# Designing a nanobody against PilT

The target is the twitching motility protein PilT from Pseudomonadota, and this sequence may represent just one domain of it.

Target sequence: MITATFRFYEELNDFLARPQRRRAFSCACPPGATAKHMIEALGVPHTEVELILVNGESVSFNRPLANGDRVAVYPKFEALDIQPLLRVRERPLRVMRFIADAHLGGLAPLLRLAGFDTLYDNHYPDADIEALAVAQQRIVLTRDRELLKRRSITHGCYIRALRPREQLREVFERLDLAGSAQPFRLCLMCNAPLRRIAKEEVGTRAPDGVLQRHNLFVTCDVCQRVFWEGSHWRRMRALMDSMAAAPDQSG

Starting nanobody: EVQLQASGGGLVQAGGSLRLSCAASGRTIDDYDMAWFRQAPGKEREFVTAIDPDGSTTSYTDSVKGRFTISRDNAKNTVYLEMNSLKPEDTAVYYCATGISLDDTVDEDEDYYLYWGQGTQVTVSS

A model of the two together, with the target as the first chain:
């Protein structure tokens, strides 16, 4: 057995036992234990971790721990560019695709509105969520910590907020999504790409008054509905704009 | 996907009452705004009333205020429209519709609503 000292920062402390929160503490480690092994043994899902320092050096999850090591574990930092220091995953995700568990039915349409491919079905069992996340390289969104600890899940986000709009803000902040958002690209209900459709091809799928007042139309090839820039478009735009605005630093 | 089935229409004399129901299946409507629209012969579909997910916000078109009341029972996955003091001008096919709730308000624009029922005929005789 070797002894290492651990310190977890910010929201990672929510996963720890109370005596271990917001302080350094010593932990006995089996010979050959890696940073990942000990972090998960202490209750922190690896998908919540963005940076590991061992004795001040950025390391990967697979770093073997030695006696006397000091391990600092960090979540995502909004205020710092840590990209050159990231070693915890072999590759960062380039495409933000999601799968949401049954408790997140209001969040999934909002992520789709923002342009993020999001799987959701309130009938998916956890095993199906895991299989789809692995097969399609999706970030798992859930309120169930045990789902995130499954070995095959490489990316996930534990959701604390209860209301869909607050859940959306939480995900945007945690994963820095504002710069990647492409609103009005996906059908909110079908998760299918929307495509431009000529006004002349709309036909009876929109009322005559709408055809007289509007020139931009999109359609979903799954449900065949046509959408246009009505009052809901403006409300959706306002919601997306509120997600892109920088938080007030004073407060 | 959500499937909506409206029922309760029929023929009624002016001054009478009807209660329409819209039963949802396929998904729960707990996170959705619900609305009633109507379309009289030869006219565009028009907004009648809408209600937010918990029932705290409602909206009514001016011509039905005080006469129509929207309600919902999320446990039964159903929305209702109580129509009183009916007038011949209320004659129309009544459609229920659902849309994803974006904020604490409801929307009167039909393009907000993604799923629509087939409708139920209400005929008010003079």
């Amino acid at each position: 057995m070797i002894t290492a000292t651990f310190r977890f920062y910010e929201e990672l402390n929510d996963f720890l036992a109370r005596p271990q929160r917001r302080r350094a503490f010593s932990c006995a480690c089996p010979p050959g234990a890696t940073a990942k092994h000990m972090i998960e043994a202490l209750g922190v899902p690896h998908t919540e971790v963005e940076l590991i320092l061992v004795n001040g050096e950025s390391v990967s999850f697979n770093r073997p721990l030695a006696n006397g090591d000091r391990v600092a574990v960090y979540p995502k930092f909004e205020a710092l560019d840590i990209q050159p220091l990231l070693r915890v995953r072999e590759r960062p995700l380039r495409v933000m695709r999601f799968i949401a568990d049954a408790h997140l039915g209001g969040l999934a349409p909002l992520l789709r509105l923002a342009g993020f491919d999001t799987l959701y079905d309130n009938h998916y069992p956890d095993a199906d969520i895991e299989a789809l996340a692995v097969a399609q390289q999706r970030i798992v969104l859930t309120r169930d910590r045990e789902l995130l600890k499954r070995r095959s899940i490489t990316h996930g986000c534990y959701i604390r907020a209860l209301r869909p709009r607050e859940q959306l803000r939480e995900v945007f902040e945690r994963l820095d999504l504002a710069g990647s958002a492409q609103p009005f690209r996906l059908c909110l209900m079908c998760n299918a790409p929307l495509r431009r459709i000529a006004k002349e091809e709309v036909g009876t799928r929109a009322p005559d008054g709408v055809l007289q007042r509007h020139n931009l139309f999109v359609t979903c090839d799954v449900c065949q509905r046509v959408f246009w820039e009505g009052s809901h478009w403006r409300r959706m735009r306002a919601l997306m704009d509120s997600m892109a605005a920088a938080p007030d630093q004073s407060g | 996907e959500v499937q909506l089935q409206a029922s309760g229409g029929g023929l009624v004399q002016a001054g009478g009452s009807l209660r329409l129901s819209c039963a949802a299946s396929g998904r729960t409507i707990d996170d959705y705004d619900m609305a009633w629209f109507r379309q009289a012969p030869g006219k565009e579909r028009e907004f009648v009333t809408a209600i937010d997910p918990d029932g705290s916000t409602t909206s009514y078109t001016d011509s039905v205020k005080g006469r129509f009341t929207i309600s919902r029972d999320n446990a039964k996955n159903t929305v209702y429209l109580e129509m009183n003091s009916l007038k011949p001008e209320d004659t129309a096919v009544y459609y229920c519709a659902t849309g994803i709730s974006l904020d604490d308000t409801v929307d009167e624009d039909e393009d907000y609503y993604l799923y629509w029922g087939q409708g139920t005929q209400v005929t008010v005789s003079s």

The site combines helices, loops and a short strand. It includes the target's Arg165, the neighboring Leu188 and Met189, and the stretch from Arg225 to Met236. The nanobody meets it mainly through its CDR3 loop, with some help from CDR1. Numbering is sequential along each chain and follows no antibody scheme.

All structures and outcomes here are predictions drawn from modeled interfaces, with nothing measured. Each mutant is built on the best design so far and compared with it.

## The CDR3 loop and the foot of CDR1

The first mutant has arginine in place of Asp103 and glutamine in place of Asp107. Both aspartates form salt bridges with the target's Arg235, while Asp103 also rests against Arg165 on the target. The pair is predicted to impair binding. No reliable pose emerges, but removing negative charges and adding a positive one beside arginines is a plausible cause. Neither change can be blamed alone.

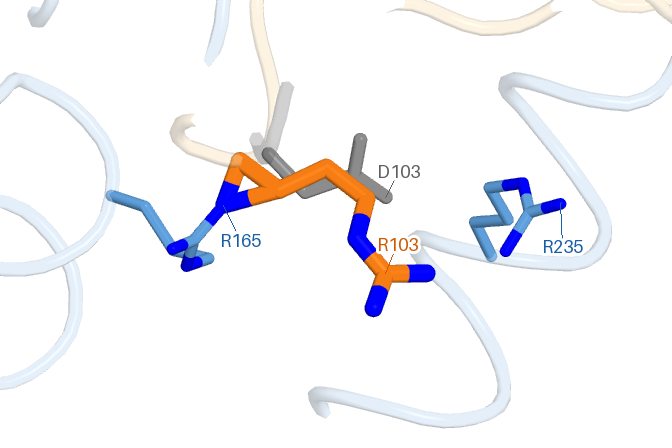
Arginine in place of Asp103 near Arg165 and Arg235, with the old side chain gray, the new one orange and target residues blue. Throughout, dashed lines are the polar contacts of just the one model drawn; some don't hold up in repeat predictions, and the text doesn't count them.

In CDR1, threonine goes in place of Met34, which has no lasting contact with the target. This mutant ranks about the same. Threonine also stays off the interface, and the loss of packing elsewhere, from the binder's Ile100 and Tyr115, has no evident cost.

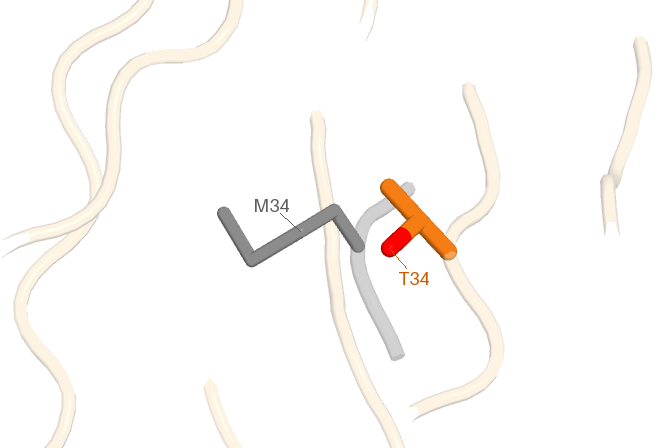
Threonine in place of Met34, with no target residue near enough to show.

Back in CDR3, valine in place of Thr105 alters a residue that hydrogen bonds to the target's Arg235. Predicted affinity holds steady. Valine bonds to the same arginine through its backbone, which suggests that the threonine hydroxyl is dispensable.

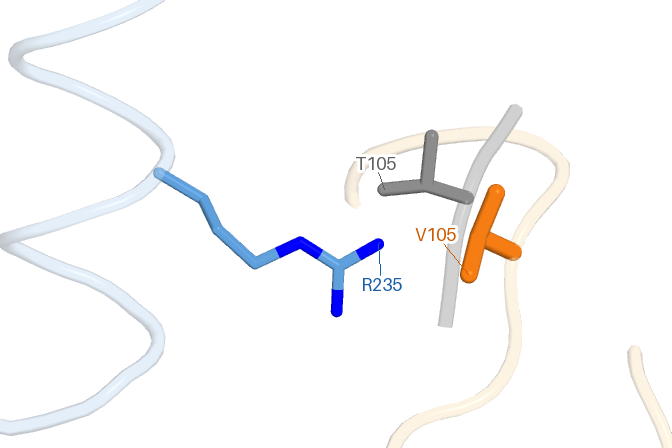
Valine in place of Thr105, beside the target's Arg235.

The binder's Asp111 lies against the target's Trp228 and hydrogen bonds to it. With leucine in place of Asp111, predicted affinity falls. The complex is too uncertain to read contacts from. Leucine's side chain cannot hydrogen bond, and it may offer too little packing in exchange.

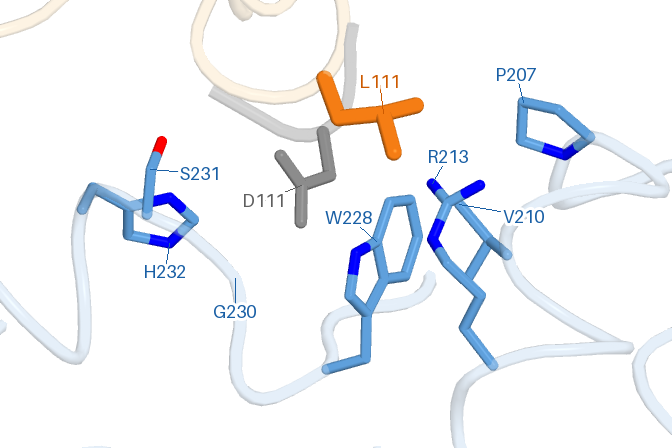
Leucine in place of Asp111, among target residues including Trp228, Ser231 and His232.

Next comes aspartate in place of Leu114, which packs against the target's Phe227 and makes a backbone hydrogen bond to its Arg225. The mutant ranks worse and has no dependable pose. A carboxylate pressed against an aromatic surface would probably give up water without finding a good partner.

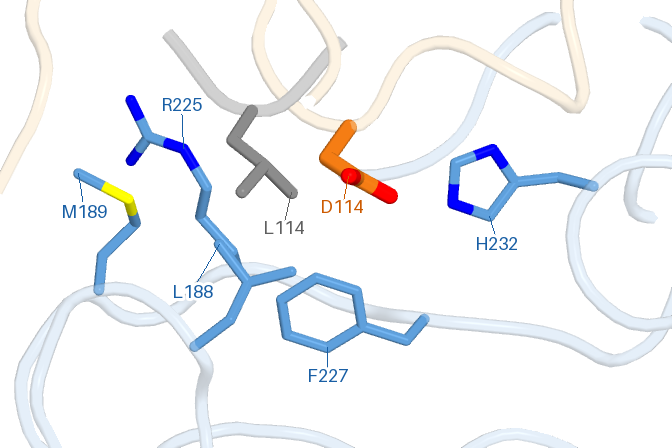
Aspartate in place of Leu114, near the target's Arg225, Phe227 and His232.

Another mutant combines tyrosine in place of Asp107 with serine in place of Asp111. The aspartates contact the target's Arg235 and Trp228, respectively. Together the changes are predicted to impair binding, and the nanobody cannot be placed with confidence. The lost salt bridge, the bulk of tyrosine or the shorter reach of serine could each contribute.

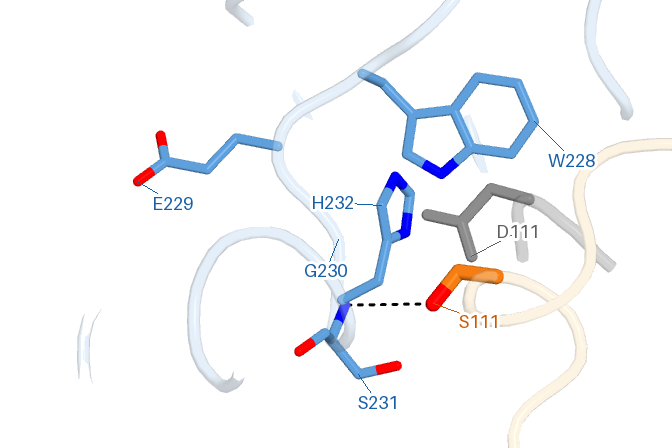
Serine in place of Asp111, facing the target's stretch from Trp228 to His232.

## The target's surface from Trp228 to Met236

The binder's Leu102 packs against the target's Arg235 and Met236. Phenylalanine in place of Leu102 is paired with serine in place of Asp107, a salt bridge partner of that arginine. The ranking hardly moves. The ring keeps leucine's contacts and adds the target's Leu110 and His232, whereas serine only grazes Arg235. Extra packing may offset the missing salt bridge, or both changes may be neutral.

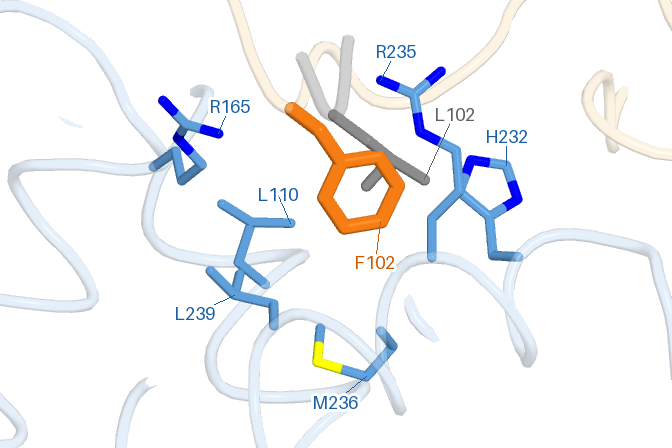
Phenylalanine in place of Leu102, amid target residues including Leu110, His232, Arg235 and Met236.

Tyrosine in place of Asp111 again changes the residue that touches and hydrogen bonds to the target's Trp228. Predicted affinity is essentially unchanged. Tyrosine loses the bond but packs against both Trp228 and Pro207 of the target. A negative charge thus seems unnecessary here, and a broad ring may compensate in a way leucine cannot.

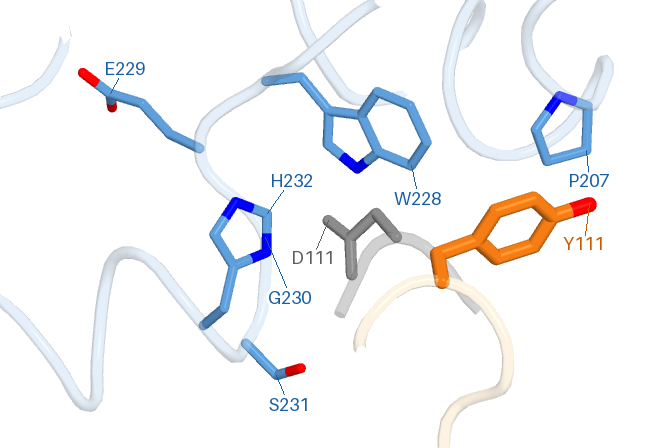
Tyrosine in place of Asp111, next to the target's Pro207 and Trp228.

Lysine in place of Leu102 puts a charge where the binder meets the target's Arg235 and Met236. This one ranks worse, with no trustworthy pose to inspect. Since leucine and phenylalanine are both accommodated, the likely problem is a positive group on a nonpolar patch bordered by arginine.

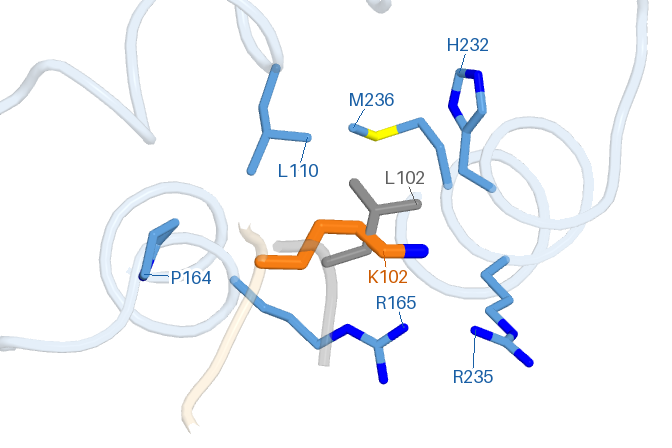
Lysine in place of Leu102, near the target's Arg165, Arg235 and Met236.

The binder's Asp109 only brushes the target's Ser231. Glutamate in place of Asp109 leaves predicted affinity about where it is. The longer side chain packs against Ser231 and forms a salt bridge with the target's Arg234, and new hydrogen bonds appear nearby. These gains bring no clear benefit, perhaps because exposed polar groups are already well served by water. The starting nanobody remains the best design so far.

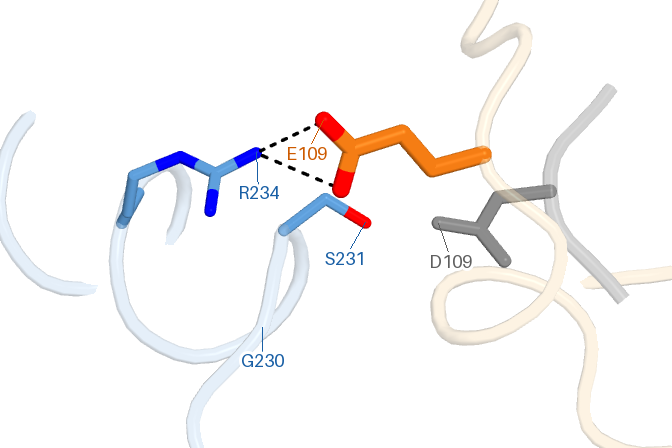
Glutamate in place of Asp109, with the target's Gly230, Ser231 and Arg234.

## Around the target's Phe227 and His232

Tyrosine goes in place of Leu114, the residue resting on the target's Phe227 and bonded through its backbone to Arg225. Predicted affinity rises, making this the best design so far. Tyrosine packs against the target's Phe227, Trp228 and His232 and hydrogen bonds to the backbone of Trp228. Elsewhere, the binder's Asp109 gains a salt bridge with the target's Arg213. A large ring with a polar tip probably fills this aromatic corner more completely than leucine does.

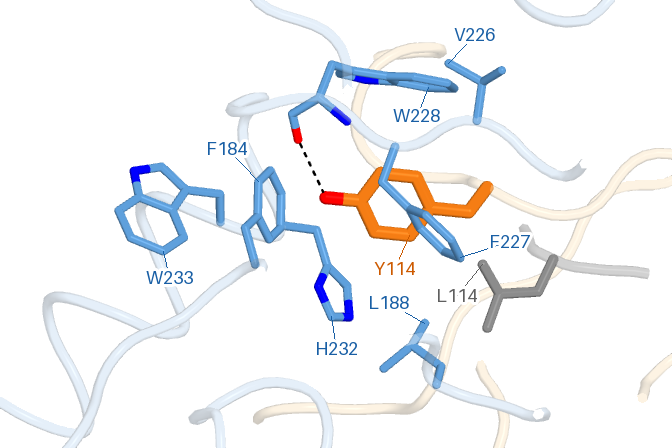
Tyrosine in place of Leu114, among target residues including Phe227, Trp228 and His232.

On that background, alanine goes in place of Gly99, which has no steady contact with the target. The mutant ranks far better, and the change is kept. Alanine makes only glancing contact with the target's His232, while the binder's Asp103 gains packing on Arg165 and its Glu110 loses a salt bridge with Arg213. These contacts do not explain so large a gain. One possibility is that alanine, being less flexible than glycine, steadies the base of CDR3 in its binding shape.

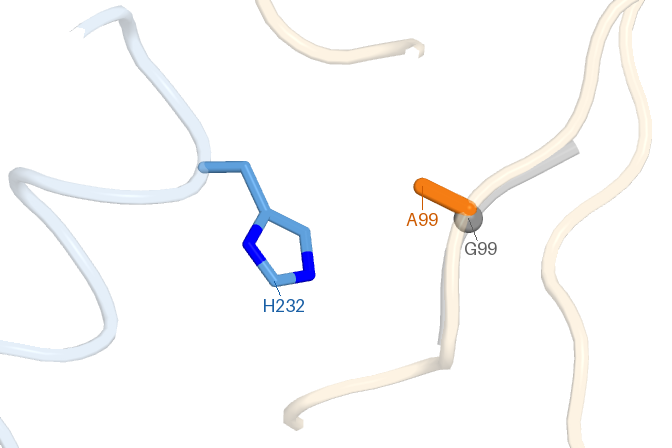
Alanine in place of Gly99, beside the target's His232.

Proline in place of Tyr114 removes the ring that contacts the target's Phe227, Trp228 and His232. Predicted affinity falls sharply. Of those partners proline retains only Phe227, and the hydrogen bond to the Trp228 backbone disappears. Its short reach is a likely cause, and its constrained backbone may add to the cost.

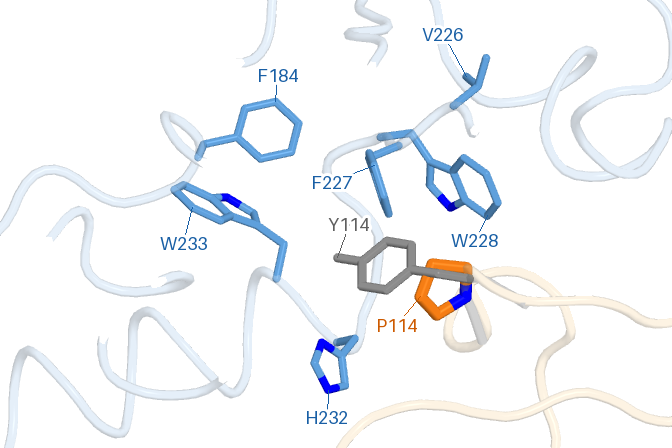
Proline in place of Tyr114, near the target's Phe227, Trp228 and His232.

Isoleucine in place of Tyr114 sets a branched hydrocarbon against the same aromatic group. It ranks far worse than the tyrosine design. Isoleucine reaches the target's Phe227 and His232 but neither packs on Trp228 nor bonds to its backbone. Hydrophobicity alone seems insufficient, although these mutants cannot separate the value of tyrosine's ring from that of its hydroxyl.

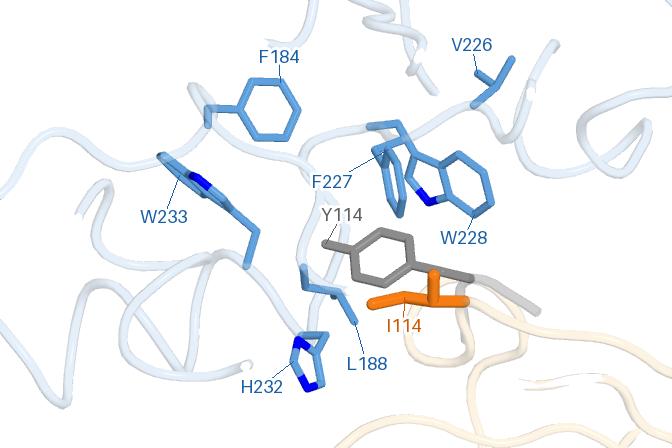
Isoleucine in place of Tyr114, with target residues including Phe227, Trp228 and His232.

## CDR1 at Met189 and the polar middle of CDR3

Two CDR1 changes come together: threonine in place of Arg27 and tryptophan in place of Tyr32. The arginine packs on the target's Met189 but sits close to the like charge of the target's Arg112, while the tyrosine now only skims Met189. The pair is predicted to improve binding and joins the best design so far. Threonine makes slight contact with Met189, and tryptophan packs against both Leu188 and Met189. Relief of repulsion and better nonpolar coverage are both plausible, and neither change is tested alone.

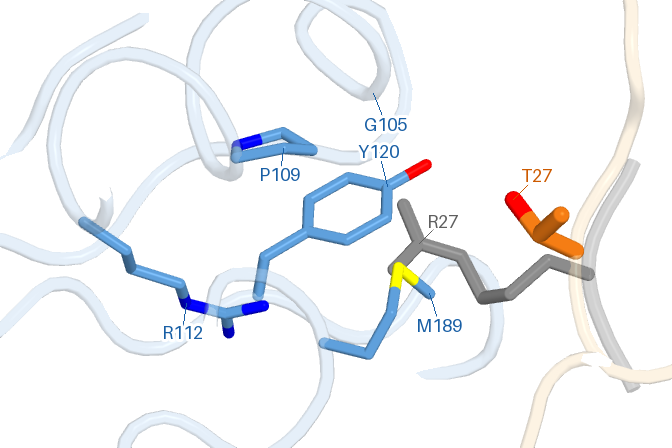
Threonine in place of Arg27, near the target's Pro109, Arg112 and Met189.

Valine in place of Thr105 returns, now with asparagine in place of Asp109. The old residues make a hydrogen bond to the target's Arg235 and a salt bridge with its Arg213, respectively. This mutant ranks about level and is not kept. Valine again bonds to Arg235 through its backbone, and asparagine rests on the target's Ser231. The binder's Asp111 also loses its salt bridge with Arg213, but its Glu110 gains one, so these acidic neighbors may be able to stand in for each other.

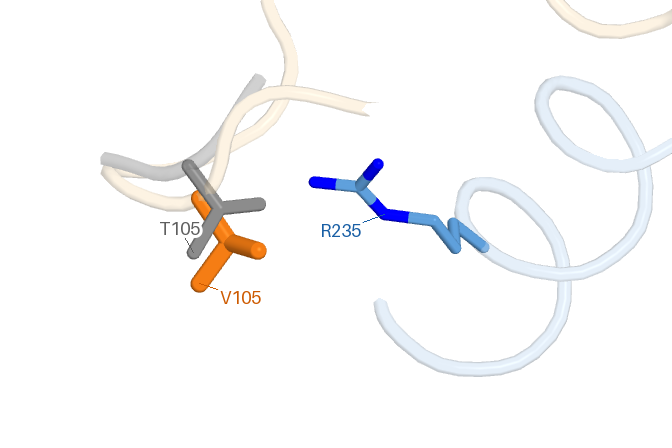
Valine in place of Thr105, shown with the target's Arg235.

## The overall best design

The best design carries threonine in place of Arg27, tryptophan in place of Tyr32, alanine in place of Gly99 and tyrosine in place of Leu114. It ranks far better than the start, and its interface is predicted with confidence.

Final nanobody: EVQLQASGGGLVQAGGSLRLSCAASGTTIDDWDMAWFRQAPGKEREFVTAIDPDGSTTSYTDSVKGRFTISRDNAKNTVYLEMNSLKPEDTAVYYCATAISLDDTVDEDEDYYYYWGQGTQVTVSS

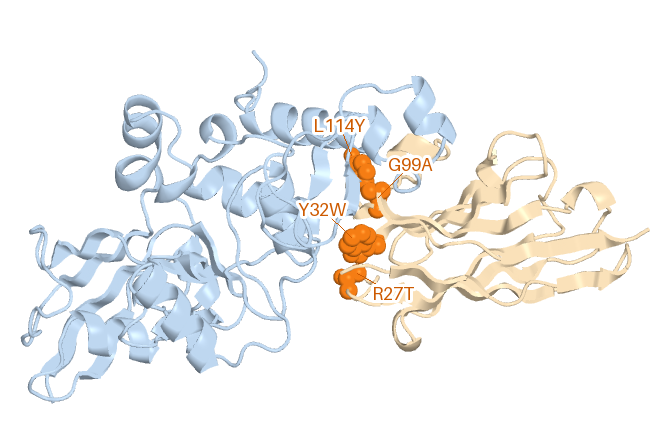
The whole final complex, with the target pale blue, the binder pale orange and the side chains that differ from the start as orange spheres.

## What this target wants from a binder

The predictions favor tyrosine at binder position 114, where it spans the target's Phe227, Trp228 and His232 and bonds to the Trp228 backbone. They strongly favor alanine over glycine at 99, possibly for loop shape. In CDR1, they favor threonine at 27 and tryptophan at 32 as a pair, with the tryptophan covering the target's Leu188 and Met189.

The binder's Ile100 and Leu102 supply further nonpolar packing, and position 102 appears to need a hydrophobic side chain. Around them, the binder's Asp103, Asp104 and Asp107 pair with the target's Arg163, Arg165 and Arg235. Keeping that acidic character looks prudent, although serine at 107 is tolerated alongside phenylalanine at 102. Position 111 accepts aspartate, or tyrosine in the starting background, while 34, 105 and 109 tolerate the changes tried.

The predictions argue against lysine at 102, leucine at 111, and aspartate, proline or isoleucine at 114. They also disfavor arginine at 103 with glutamine at 107, and tyrosine at 107 with serine at 111. Overall, they favor a binder that covers the target's nonpolar patches closely and keeps positive charge away from its arginines.